Interviewer: The target is a STAS/SEC14 domain-containing protein from Gammaproteobacteria: MTPNYDISQDDHNITWVVLHEPHSLDDLIEVVADVADNYPNRLRLYDMRKFTFNLSSEDVQAISEFGKIKFKNPGRIALLVKDKLSFGIMRIFEAHRSQAGIARIRVFWEDAEAINWLRQEAKDMDATD

The starting design is a 90-residue minibinder: SREVFKKLAKAFANLIIKKLKRAPNVSEEDKQKLEKVLEELKEALENGINKEELKKFAEELEELKDKFKDNPNIYDLVEALVNILEEEAN

Predicted starting complex, target first:
């Protein structure tokens, strides 16, 4: 059975991916591929506040590498979590981004802070481009 | 790390196999050939694939990729898999 998630886009170049339940590595890979194939916005918000991650740090690193390969011109990625275990796992994700510098990932507790951070990139990237 | 590489390569292989089931504009023979190579790759990854095997799979997948030119979703995934195999082989 396909895991429960929703994808939408807003008027500010942000793709919203809301995960409603835990996803296996393969299931998350499919979510990331769906976003890259069908919703190629530069800014992404993954809302994972409804569950606690059960993936290893190696799983998270593999997903990060997959995303770097699939997205040619990535922008900022915001990760929303609600528990400390998920926050710690997502910090590994965040740290993995130290290479290249093509896209930035940051973990947030609150959606308003995540949205503000994502919108700052759109302004910054326009000044550079 | 080698463990991250194995998970990544398996993830690409599994995603390609899943997309092959509904791939338009590709013969069943070509789908079966690609699926067979991907299943063999997954087995080799479990058994401790070496650099020469990585190069061999990359070459086989590169040759098969051209059969999927009219299916860019699969073509692009196979190309990405070839690139990560070649990177690990070097």
């Amino acid at each position: 059975m396909t895991p429960n998630y929703d994808i939408s886009q807003d008027d500010h170049n942000i793709t919203w991916v809301v995960l409603h339940e835990p996803h296996s590595l393969d299931d998350l890979i499919e979510v990331v591929a769906d976003v890259a194939d069908n919703y190629p916005n530069r800014l992404r918000l993954y809302d994972m506040r409804k569950f606690t991650f059960n993936l290893s740090s190696e799983d998270v690193q593999a997903i990060s590498e997959f995303g770097k390969i699939k997205f040619k011109n990535p922008g900022r990625i915001a990760l929303l979590v609600k528990d400390k275990l998920s926050f710690g796992i997502m910090r590994i994700f965040e740290a993995h981004r130290s290479q290249a510098g093509i896209a930035r990932i940051r973990v947030f507790w609150e959606d308003a802070e995540a949205i503000n951070w994502l919108r700052q990139e759109a302004k910054d990237m326009d000044a550079t481009d | 790390s080698r463990e991250v590489f194995k998970k990544l390569a398996k993830a690409f292989a599994n995603l390609i196999i899943k997309k092959l089931k509904r791939a338009p504009n590709v013969s069943e023979e070509d789908k079966q050939k690609l699926e067979k190579v991907l299943e063999e790759l997954k087995e080799a990854l479990e058994n401790g694939i070496n650099k020469e095997e990585l190069k061999k799979f990359a070459e086989e997948l590169e040759e098969l990729k051209d059969k999927f030119k009219d299916n860019p979703n699969i073509y692009d995934l196979v190309e990405a898999l070839v690139n990560i195999l070649e990177e690990e082989a070097n």

How does it sit?

Designer: Its first helix lies across two target helices. Binder V4, L8, A11, F12 and L15 cover a patch including target I29, A62, F66 and I69, while binder K7, K18 and K19 form salt bridges with target D59, E30 and D37. All structures and binding effects here are predicted, not measured.

Interviewer: That design is our template, on which swaps are made. In round one, do V4F and L8H weaken binding?

Designer: Yes, predicted binding is far weaker. V4 fitted against target E58, Q61 and A62, and L8 against E65 and F66. The variant cannot be placed reliably; the rings may crowd these sites.

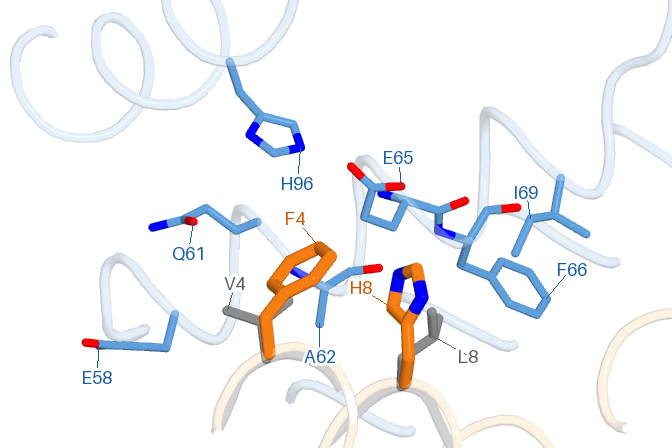
V4F and L8H laid onto the template's pose near target Q61, A62 and F66, with old side chains gray, new ones orange and target residues blue. Dashes in these pictures mark polar contacts in a single prediction; the text goes by what most predictions agree on, which may be fewer bonds.

Interviewer: Do A11R and F12A undermine what the template does well?

Designer: Yes, badly, in the model, leaving no dependable pose. A11 met target I29, and F12 covered F66 and I69. Arginine may be too long, or alanine too small.

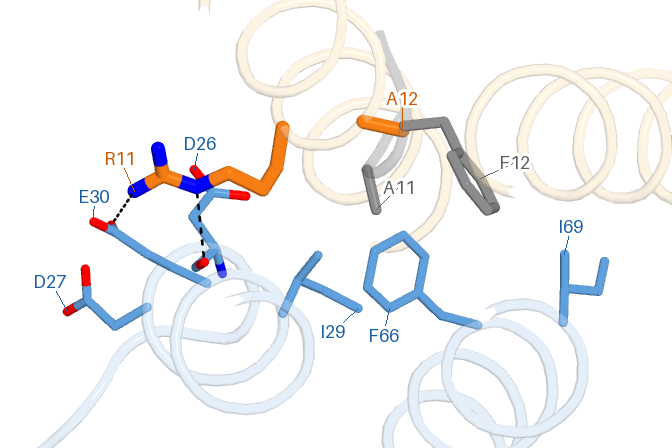
A11R and F12A with target I29, F66 and I69.

Interviewer: Does V4H with L8A retain, exceed or fall short of the template's binding?

Designer: It is predicted to fall far short, with its placement uncertain. Histidine brings a polar ring where valine met target A62, and alanine probably loses leucine's reach to F66.

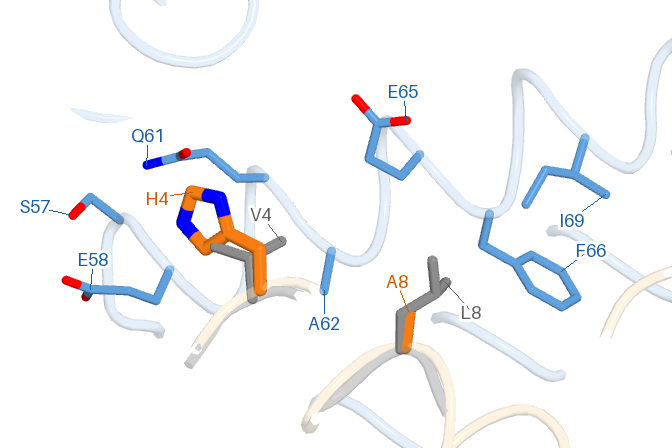
V4H and L8A laid onto the template's pose near target A62, E65 and F66.

Interviewer: Should E3Q with L8K count as a gain in binding?

Designer: No, as a large predicted loss, without a credible pose. E3 rested against target E58, and glutamine keeps its shape. I suspect the lysine, which puts charge where leucine met the target's hydrophobic F66.

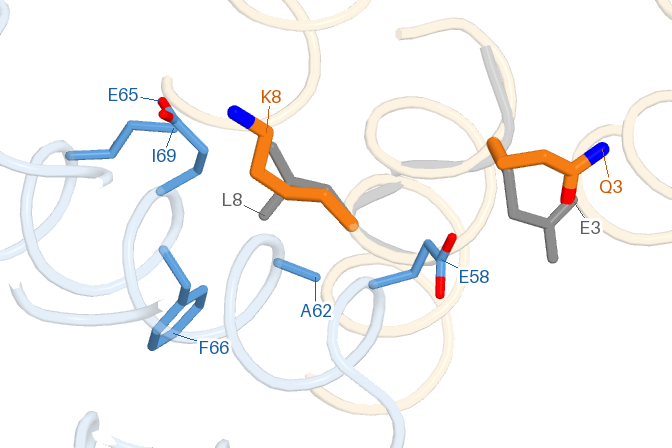
E3Q and L8K laid onto the template's pose near target E58, E65 and F66.

Interviewer: Is binding enhanced by V4Y and L15A?

Designer: No, it is expected to be greatly diminished, and no clear pose emerges. Tyrosine may overfill valine's site by target A62, while alanine removes most of the side chain that touched F66.

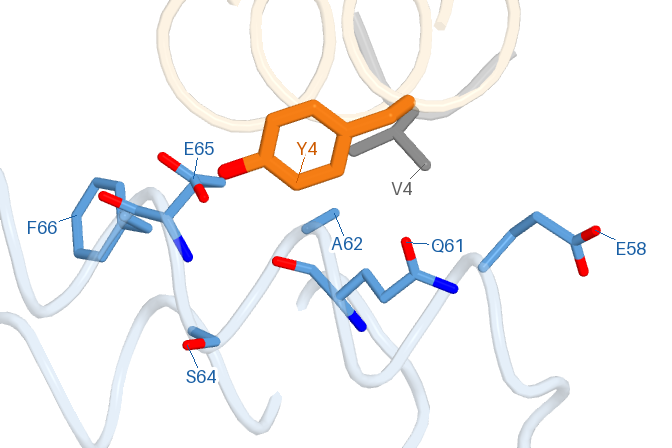
V4Y laid onto the template's pose near target E58, Q61 and A62.

Interviewer: Do K18A and I84F make a weaker binder?

Designer: Yes, far weaker by prediction, with no settled arrangement. Alanine cannot keep K18's salt bridge to target E30. I84, on the binder's fourth helix, only grazed target I69, and a ring might not fit there.

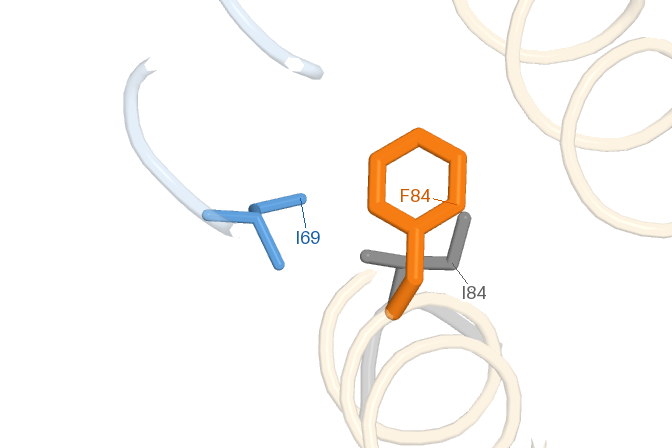
I84F laid onto the template's pose beside target I69.

Interviewer: Do A11Y and L15I undercut the template?

Designer: Yes, severely, as modelled, and the pose is unreliable. Tyrosine adds bulk where alanine met target I29, and isoleucine's earlier branch could disturb leucine's fit against F66.

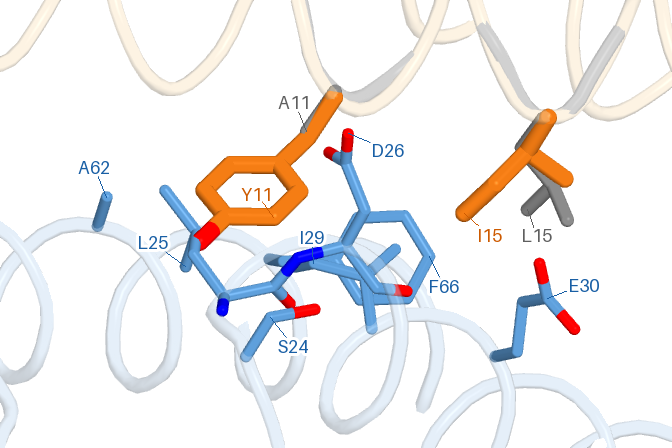
A11Y and L15I laid onto the template's pose near target I29, E30 and F66.

Interviewer: How does E3Q with L77M compare?

Designer: It roughly retains predicted binding, so the template stays. Q3 still rests against target E58, and M77, like leucine, just brushes K70. Binder I84 settles against target I69, but binder N14 loses its hydrogen bond to D26. This points to L8K as the trouble in round four.

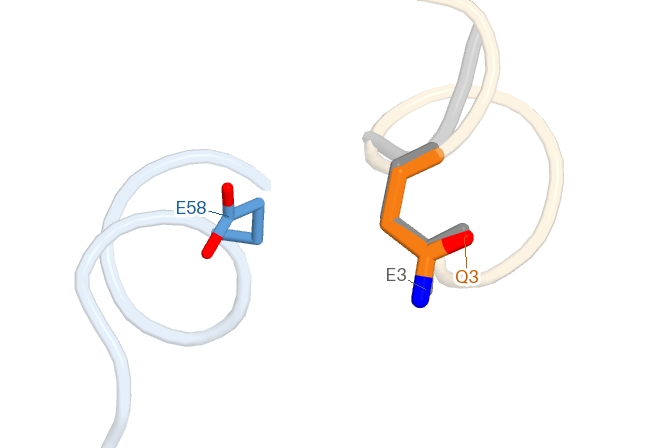
E3Q beside target E58.

Interviewer: Are A11S and N73H a gain?

Designer: Yes, a predicted gain, and both enter the template. Serine stays small and keeps alanine's contact with target I29. N73 had no consistent partner, whereas H73 lies against target D37. That added contact may help, though neither swap appears alone.

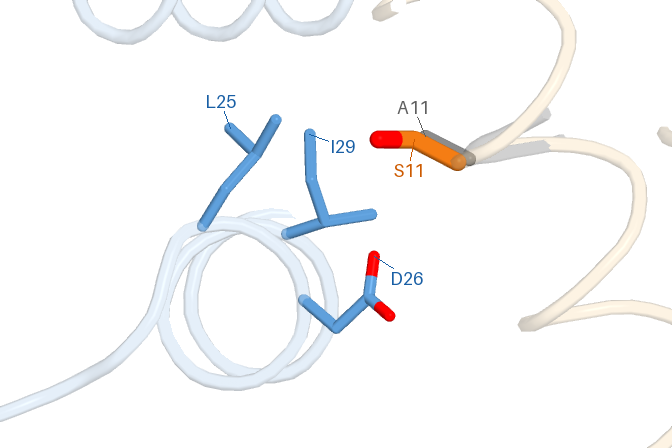
A11S with target L25, D26 and I29.

Interviewer: Do L8V and A80K enhance binding?

Designer: No, computed binding is essentially unaltered, so neither is kept. Position 8 trades target F66 for A62, keeping E65. K80 reaches along target I69 and K70, where alanine only skimmed I69. Binder K7 also meets A62, but K19 loses its bridge to D37. Gains and losses may cancel.

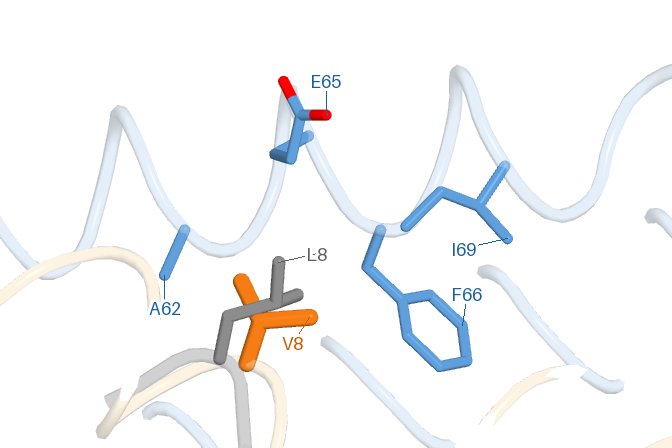
L8V with target A62, E65 and F66.

Interviewer: Do K19D and L77F weaken it?

Designer: Yes, sharply, in a prediction that offers no trustworthy pose. Aspartate replaces the lysine paired with target D37, probably turning attraction into repulsion. Phenylalanine may also crowd the spot where L77 now leans on target K70.

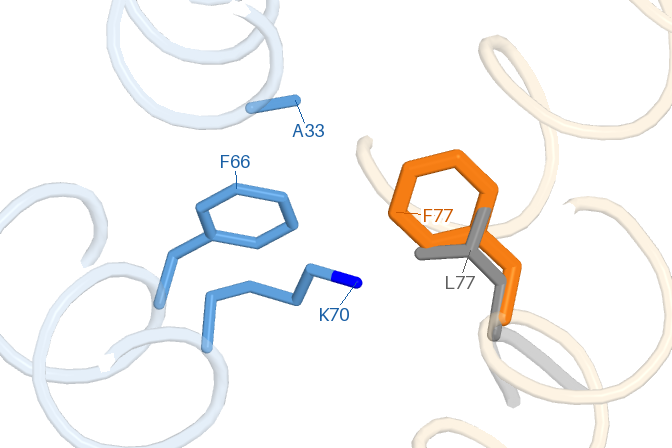
L77F with target A33, F66 and K70.

Interviewer: Do E3R and L8I undermine the template's strengths?

Designer: Yes, predicted binding collapses and the pose is undetermined. The earlier contacts don't explain it: arginine might suit target E58, and isoleucine beside E65 and F66 resembles the tolerated valine.

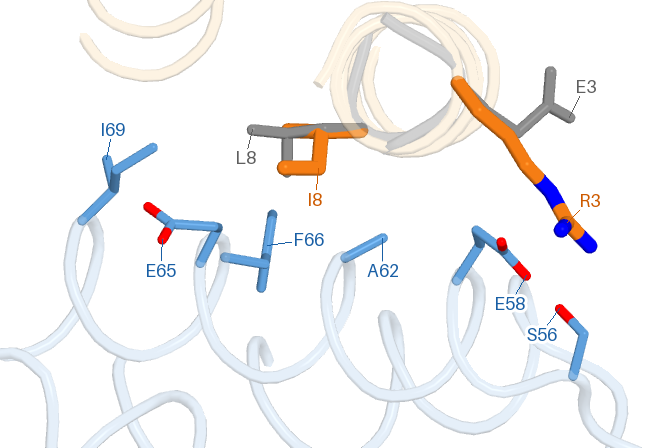
E3R and L8I laid onto the template's pose near target E58, E65 and F66.

Interviewer: Where does P24Q with I84V stand against the template?

Designer: It exceeds it in predicted binding and becomes the template. Position 24, in a binder loop, has no lasting target contact either way, and valine grazes target I69 as isoleucine did. The contacts leave this gain unexplained.

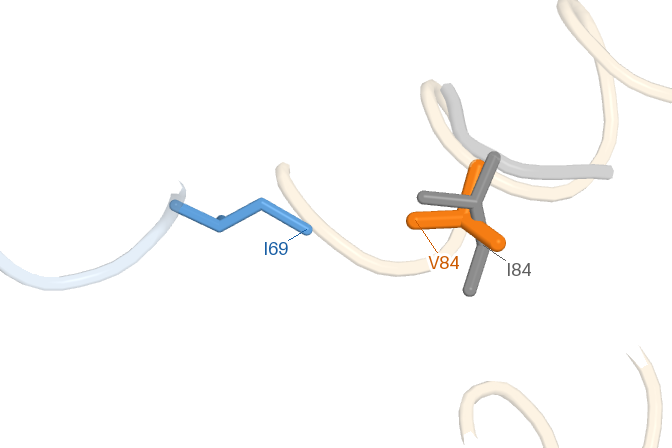
I84V beside target I69.

Interviewer: Should V4L with L8Y be considered a gain?

Designer: No, a heavy predicted loss, with no convincing pose. Both side chains grow, possibly too much for the space along target A62, E65 and F66.

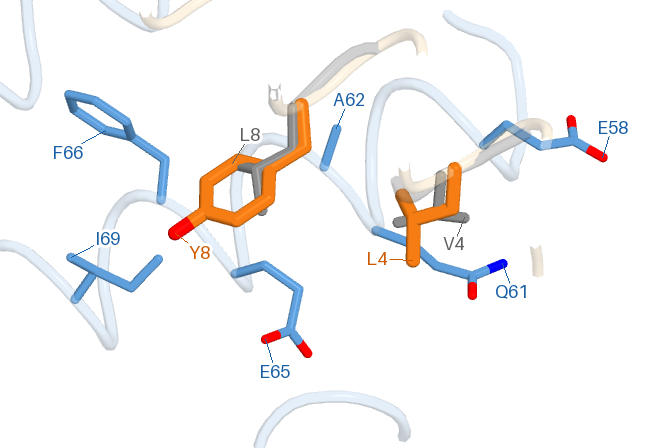
V4L and L8Y laid onto the template's pose near target A62, E65 and F66.

Interviewer: Is binding enhanced by F12M and D76E?

Designer: Yes, the model has it enhanced, and both are carried forward. Methionine keeps target F66 but gives up I69. Binder S11 shifts from target I29 to L25, L15 moves from F66 to E30, and L8 leaves E65. Perhaps flexible methionine lets the helix reseat. D76 had no regular partner, and E76 sits near the target's like-charged D37, hardly an obvious benefit.

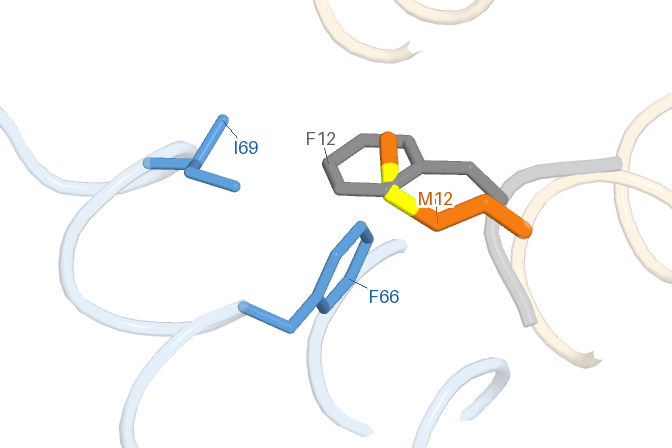
F12M with target F66 and I69.

Interviewer: Do H73I and E76R make it weaker?

Designer: No, predicted binding is about unchanged, and the template stays. Isoleucine only brushes target D37, which histidine lay against. Arginine removes the like-charge pairing with D37 but finds no stable partner. The effects may offset.

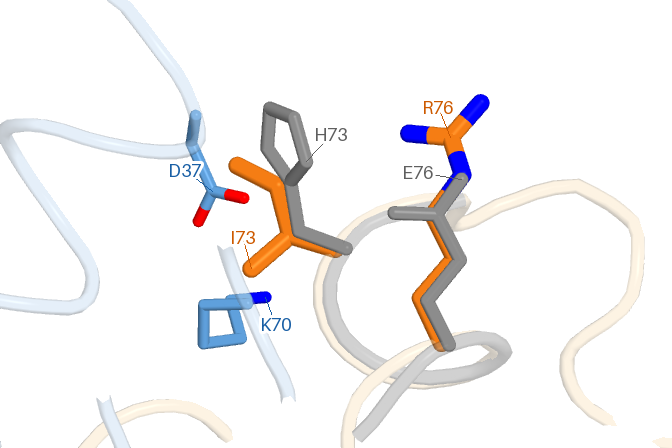
H73I and E76R with target D37 and K70.

Interviewer: Which design is best overall?

Designer: The one carrying A11S, F12M, P24Q, N73H, D76E and I84V, predicted to bind far better than the start, with a confidently modelled interface: SREVFKKLAKSMANLIIKKLKRAQNVSEEDKQKLEKVLEELKEALENGINKEELKKFAEELEELKDKFKDNPHIYELVEALVNVLEEEAN

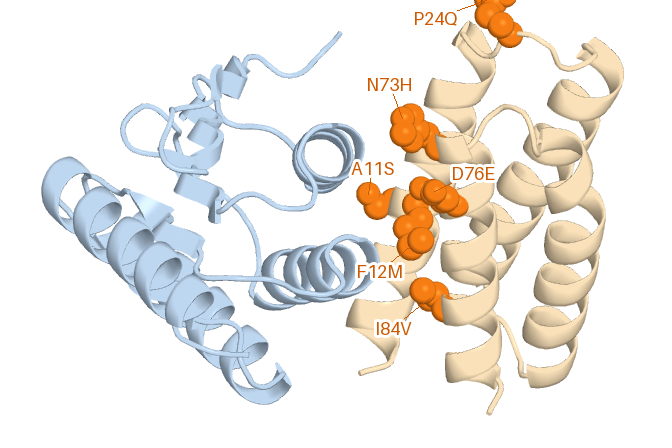
The final complex, target pale blue and binder pale orange, with side chains that differ from the start as orange spheres.

Interviewer: What does this target want from a binder?

Designer: The predictions favor hydrophobic side chains around target F66, supplied by binder L8, M12 and L77, plus compact valine at 4 against target A62. Position 11 seems best small: its serine ends up touching target L25 and hydrogen-bonding to D26, as binder N14 also does. Along the acidic rim, they favor lysines at 7, 18 and 19 facing target D59, E30 and D37, with binder L15 beside E30 and H73 beside D37.

They disfavor variants with larger residues at 4 or 11, rings or charge at 8, alanine at 8, 12, 15 or 18, or an acid at 19. Since swaps come in pairs, each warning about a single position remains an inference.